Student: The target is a fimbrial-type adhesion domain-containing protein from Enterobacteriaceae.

Target sequence: MKNKLITTLCYGIFAAAFTHSALAATDISANLHISGSVTDSQNEGCHVDFGDVTSVTLDGRTDKLVPEDVYNSAQAHPVLIHVQGDSTTGECAKRIQESKIALKFTGMPDSGNGQTLGNTLTDDDAARGIGVELFHNNKVVPVNSQLPLSSTGSTGNMEIDLQLVKLDGQTTAGGKIQNSLTLEVAQL

Starting minibinder: PPPSPVTTIDPNGNEIKTFEVFAKILNDDDGGESDEEKRERMKRELAELAARVLPQAYLRQLAQQQ

Predicted starting complex, target first:
Amino acid sequence: MKNKLITTLCYGIFAAAFTHSALAATDISANLHISGSVTDSQNEGCHVDFGDVTSVTLDGRTDKLVPEDVYNSAQAHPVLIHVQGDSTTGECAKRIQESKIALKFTGMPDSGNGQTLGNTLTDDDAARGIGVELFHNNKVVPVNSQLPLSSTGSTGNMEIDLQLVKLDGQTTAGGKIQNSLTLEVAQL
Amino acid sequence: PPPSPVTTIDPNGNEIKTFEVFAKILNDDDGGESDEEKRERMKRELAELAARVLPQAYLRQLAQQQ
């Protein structure tokens, strides 16, 4: 129950460490802080929005699935993506206008060629030989690759389509799929 | 404080967003369950999985129905 004396000693020790810190701060204040702060403050980031979407659920039948790399608009599920900065004149808007932004879609790849989202589930009801492929403008977007953002102004919009596909060279079995898809902004 | 769902920030200040992908795919096999029974079981099991994976956004959506 004598913790107050320990606290007082800790204050004394902290004051001595502060004295050493003051000497270090004197050495740094003129040059290093100014250089570092300016560099960090120039990195306004982009906001990414796909509405209220927190999950996508796809339904399929093994006898209706299309092969990998075959786009079928009737089976594809669109996800609309909007990218913008805090203002139309900030660093994000500038990078969008200059076509210096790409989007990267990351997730666990399939066990085959790795271009398709695989299945994180391994139980008896897990689907096998089936994945979720990404398309943009009817073309395959390999998982974990970058896709340049096209824009006509200070913001960007993109649609990706998610589609169930049969994985090449694998035995198809129906069941459940779960995976995560993470959207990151990449600088070109 | 409750975490903001599916939003983090990279070192360059850009937002990082995640969404979950679920699927149900039916076979034509002659399992012990009918196709309808299998569909309903898988639907329930996926809903339970989603409830574990979508914690904060799901709870907020339910609260907004009040």

Tutor: Every structure and outcome here reflects a computed view of the interface, not a laboratory measurement.

Student: How does the binder change Phe19Leu affect recognition of the target?

Tutor: Predicted recognition is essentially the same, so the starting design remains the incumbent, our best so far. Position 19 lies on the binder strand that pairs with the target's strands. Leucine keeps the backbone hydrogen bonding to target Leu181 and the packing against Phe50, Thr54, Val56 and Val79, while trading side-chain contact with Leu162 and Leu181 for Val53 and Ser55. This pocket seems to accept either hydrophobic shape.

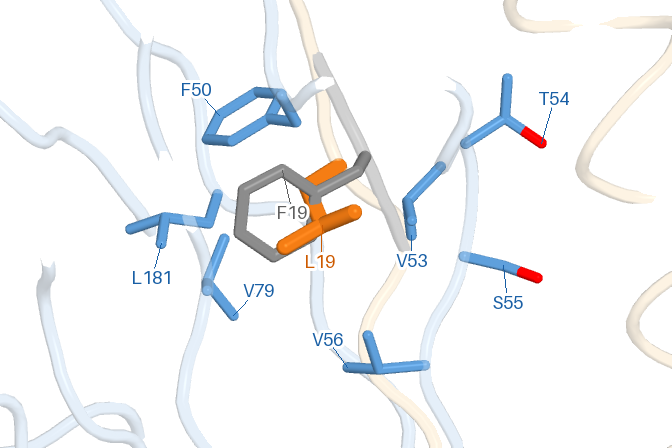
Phe19Leu, with the old side chain gray, the new one orange, and target residues including Phe50, Val56 and Leu181 blue. Each close-up shows one of several predicted models, with close polar atoms joined by dashes; the discussion ignores those that don't recur across predictions.

Student: Would Lys24Trp make a stronger or weaker binder?

Tutor: Neither; predicted binding is comparable, and the incumbent stays. Both residues pair through their backbone with target Leu58 and Gly60, and the tryptophan ring adds no packing. This strand position appears to work mainly through its backbone.

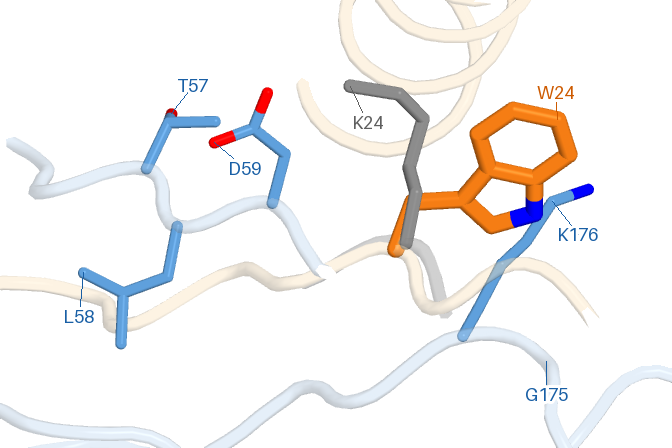
Lys24Trp near target Leu58, Asp59 and Lys176.

Student: Would you keep or drop Asn12Tyr/Ala57His?

Tutor: Expected binding doesn't shift, so we stay with the incumbent. Binder loop residue 12 only grazes the target around Asn43, Gly45 and Gln187, even as tyrosine. Binder helix residue 57 has no consistent target contact in either form.

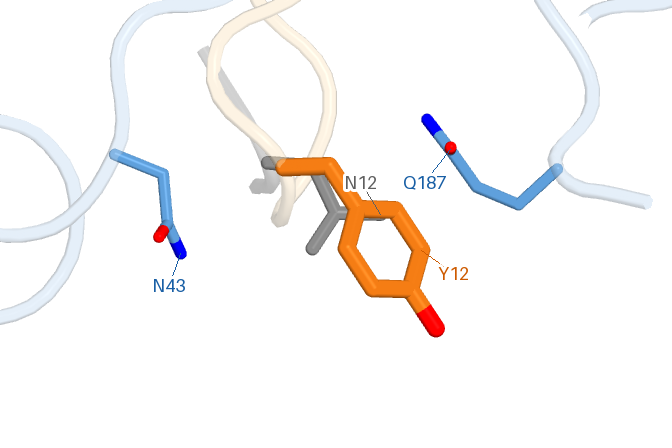
Asn12Tyr near target Asn43 and Gln187.

Student: Does Ala23Glu make it bind better?

Tutor: No, it is predicted to bind far worse, and alanine stays. Binder Ala23 sits on the pairing strand, its methyl group tucked against target Leu58 and Ile177. The variant cannot be placed reliably, so its contacts are unknown. Probably this tight, oily site cannot accommodate a longer side chain whose charge needs water.

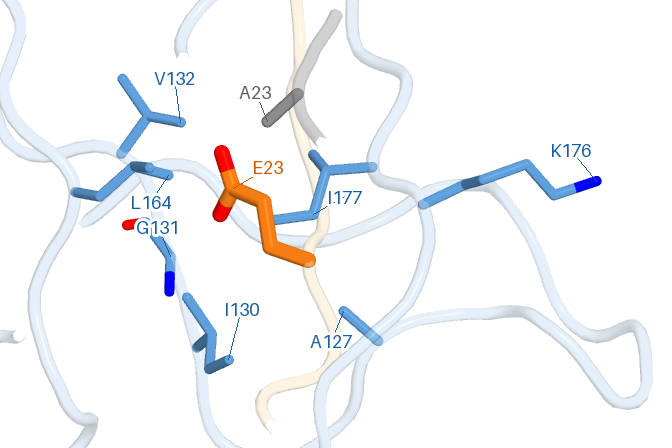
Ala23Glu among target Ile130, Val132, Leu164 and Ile177.

Student: Does Ile25Asn outperform the incumbent?

Tutor: No, it falls far behind in the prediction and is set aside. Further along the same strand, binder Ile25 fills a pocket whose lining includes target Thr62, Ile130, Leu164 and Ile177. There is no trustworthy bound arrangement for the variant, but a polar amide is likely a poor substitute for branched hydrocarbon here.

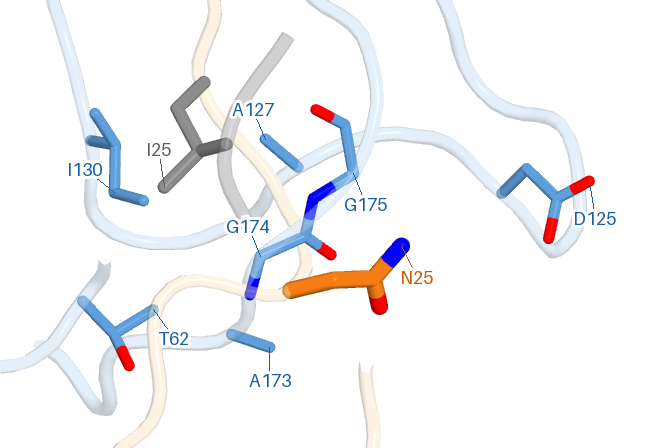
Ile25Asn near target Thr62, Ile130 and Gly174.

Student: What does Asp35Glu do to recognition?

Tutor: Modelled recognition improves, making this the incumbent. On the binder's helix, Asp35 has no stable target contact, whereas Glu35 forms a salt bridge with target Arg61. The charge is unchanged, so the extra methylene plausibly supplies the reach. Binder Leu26 also gains packing against Arg61, and binder Glu45 against target Lys176, while binder Phe19 loses touch with target Leu162.

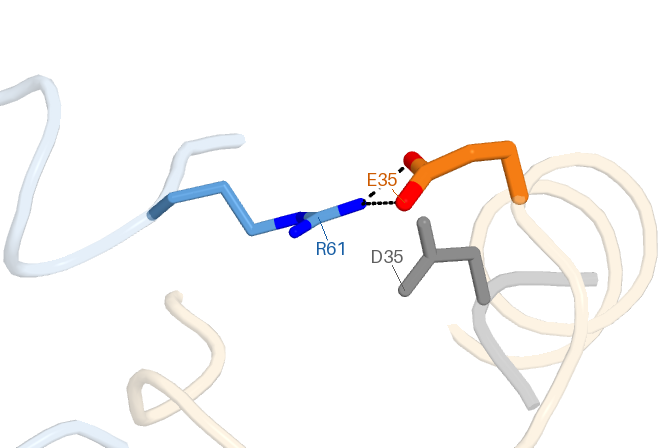
Asp35Glu beside target Arg61.

Student: With Ser4Pro, would you call the binder stronger or weaker?

Tutor: Neither; it is predicted to be comparable, so this step leaves the incumbent in place. Neither serine nor proline holds a target contact from this binder loop. Binder Phe19 regains its contact with target Leu162, with no evident benefit.

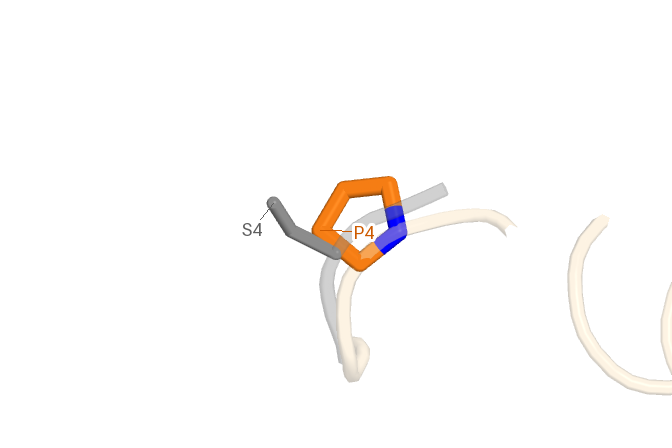
Ser4Pro, with no target residue close enough to be drawn.

Student: Is Asn27Asp/Lys38Ala one to keep or drop?

Tutor: It could go either way; computed binding doesn't shift, and the incumbent stands. Binder loop residue 27 hydrogen-bonds to the backbone of target Gly174 in both forms. On the binder's helix, alanine removes a positive charge near target Arg61 and only brushes that residue. That might ease repulsion, but the pair shows no net gain.

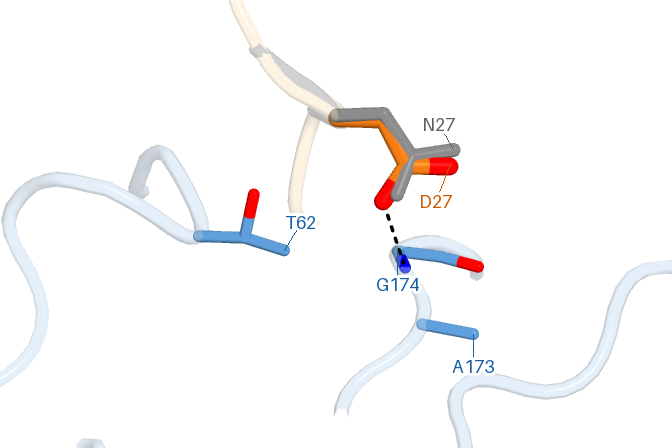
Asn27Asp near target Thr62, Ala173 and Gly174.

Student: Does Leu54Trp improve binding?

Tutor: No, predicted binding is worse, so leucine stays. Leu54, on the binder's helix, rests against target Ser55, while tryptophan finds no lasting contact. Binder Glu20, Ala23 and Leu49 also lose packing against target Ser180, Leu164 and Lys176, respectively. The bulky ring may disturb how helix and strand settle onto the target.

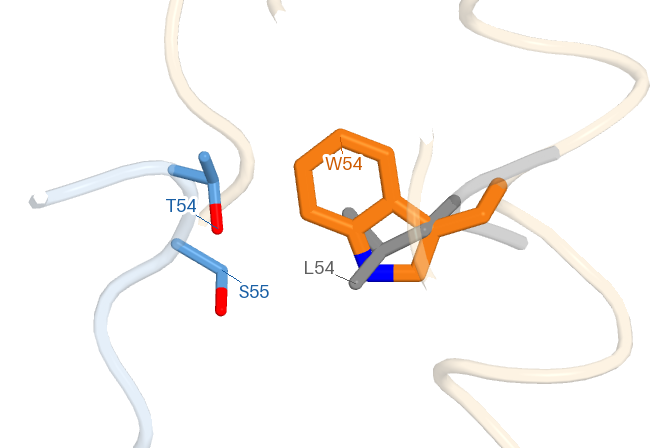
Leu54Trp near target Thr54 and Ser55.

Student: Does Glu20Asn beat the incumbent?

Tutor: No, it is predicted to underperform, and glutamate stays. From the pairing strand, binder Glu20 hydrogen-bonds to target Gln178 and Ser180. Asparagine keeps the backbone pairing with target Thr54 and Val56 but loses those side-chain bonds, perhaps because it is shorter and uncharged. Some packing elsewhere goes too, including binder Ala23 against target Leu164.

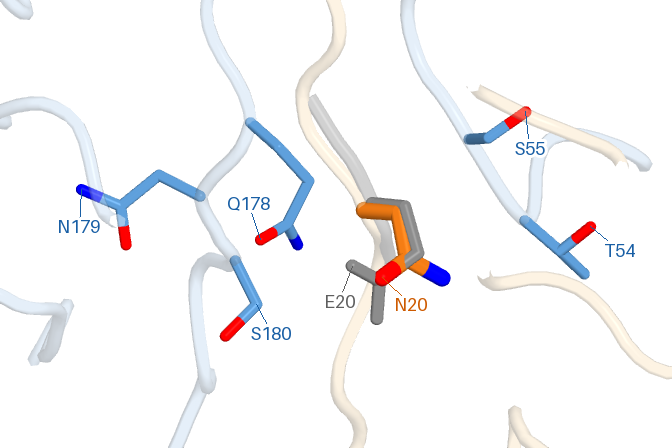
Glu20Asn near target Thr54, Gln178 and Ser180.

Student: Could you help me understand how Phe22Val affects recognition?

Tutor: Recognition suffers in the prediction, so phenylalanine stays. The ring of binder Phe22 spans target Ser55, Thr57 and Gln178, bridging the strands on either side of its own. Valine preserves the backbone pairing, but its side chain reaches only Thr57, and binder Pro5, Leu26 and Leu49 lose contacts as well. Valine suits strands, yet seems too small to cover this surface.

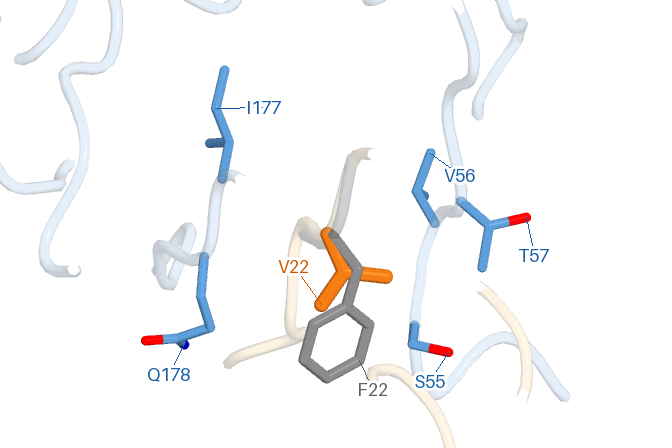
Phe22Val near target Ser55, Thr57 and Gln178.

Student: Would Ile25Ser/Leu54Glu be stronger or weaker?

Tutor: Much weaker, by prediction, and neither change is kept. Binder Ser25 retains backbone pairing with target Gly175 and hydrogen-bonds to Thr62, but gives up isoleucine's hydrophobic packing. Binder Glu54 leaves target Ser55 and merely skims Thr54. An underfilled pocket would fit the Ile25Asn result, though this step cannot apportion the loss between its changes.

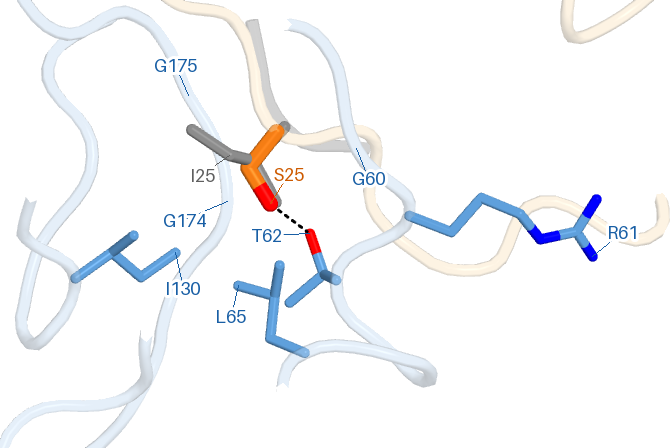
Ile25Ser among target Thr62, Ile130 and Gly175.

Student: Would you keep Pro3Tyr/Asn27Asp or drop it?

Tutor: Keep it; predicted binding improves, and both changes join Glu35 in the incumbent. The contacts explain little, since binder loop residue 3 still only grazes target Thr54, and residue 27 keeps its bond to target Gly174. Elsewhere, binder Lys38 gains packing against target Arg61, and binder Leu54 loses it against target Ser55. Neither change appears alone, so neither earns the credit.

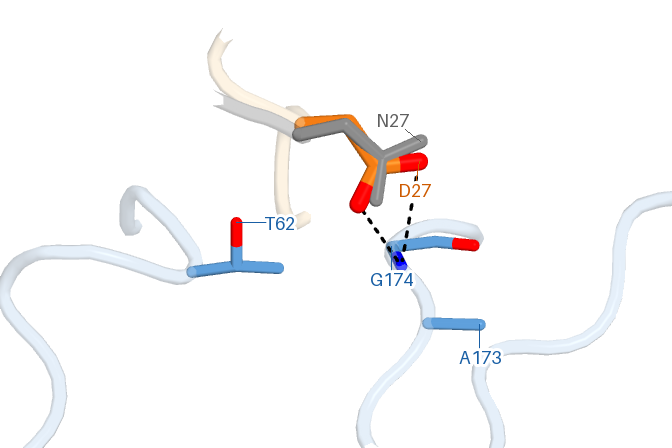
Asn27Asp beside target Thr62, Ala173 and Gly174.

Student: Does Glu20His/Lys24Glu bind the target better?

Tutor: No, it is expected to bind far worse, so the incumbent holds. Backbone pairing survives at both strand positions, but binder His20 loses the hydrogen bonds to target Gln178 and Ser180, as asparagine does. Binder Glu24 brings a negative charge close to target Asp59, a problem the tolerated tryptophan avoids. Binder Val21, Phe22 and Leu26 also shed some packing. Lost bonds and repulsion may both contribute.

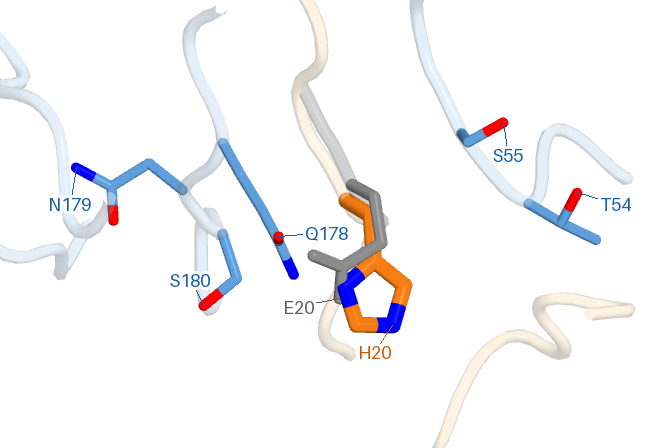
Glu20His near target Thr54, Gln178 and Ser180.

Student: Does Ser4Pro, made on the present incumbent, outperform it?

Tutor: Yes, it is predicted to outperform, and it becomes the incumbent. Binder residue 4 only brushes target Thr54 before and after, and binder Thr18 loses packing against target Thr182, so contacts don't account for the gain. Proline restricts the backbone, which might matter more now that its neighbour is Tyr3 rather than Pro3. Its earlier neutral result suggests the effect depends on the surrounding sequence.

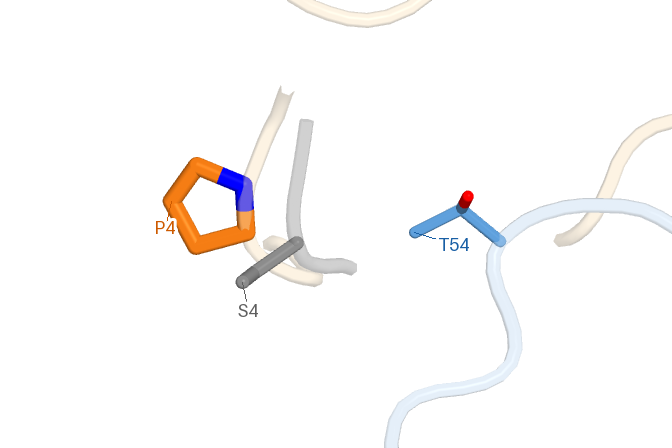
Ser4Pro near target Thr54.

Student: Which design comes out best overall?

Tutor: The one carrying Pro3Tyr/Ser4Pro/Asn27Asp/Asp35Glu. It is predicted to bind far better than the start, with a confidently modelled interface.

Its sequence: PPYPPVTTIDPNGNEIKTFEVFAKILDDDDGGESEEEKRERMKRELAELAARVLPQAYLRQLAQQQ

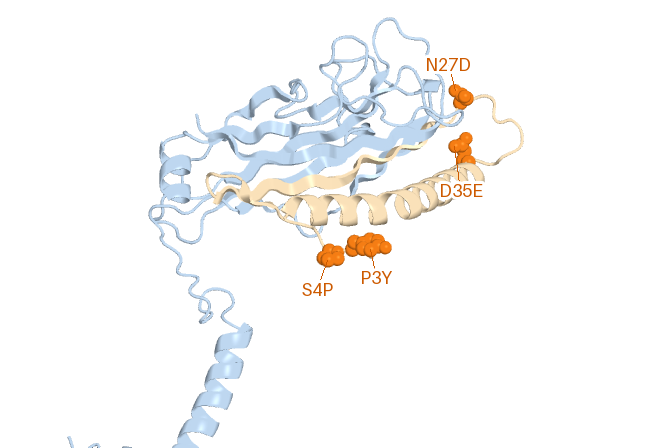
The final complex, with the target pale blue, the binder pale orange, and side chains that differ from the start as orange spheres.

Student: So what does this target want from a binder?

Tutor: The predictions favor a long strand, binder residues 14 to 26, hydrogen-bonded between the target's Cys46 to Thr62 stretch and its Gly175 to Leu183 stretch. On the inward face, they favor hydrophobic side chains sized to their sites: phenylalanine or leucine at 19, small alanine at 23 and isoleucine at 25. On the other face, they favor glutamate at 20, reaching target Gln178 and Ser180, and a broad ring at 22. Position 24 accepts lysine or tryptophan.

Beyond the strand, they favor binder Glu35 reaching target Arg61, and the loop combination of Tyr3, Pro4 and Asp27, whose benefit is less well explained. They argue against glutamate at binder position 23, polar residues at 25, a small side chain at 22, losing the side-chain hydrogen bonds at 20, and tryptophan at 54. More tentatively, they also disfavor a negative charge at 24, beside target Asp59.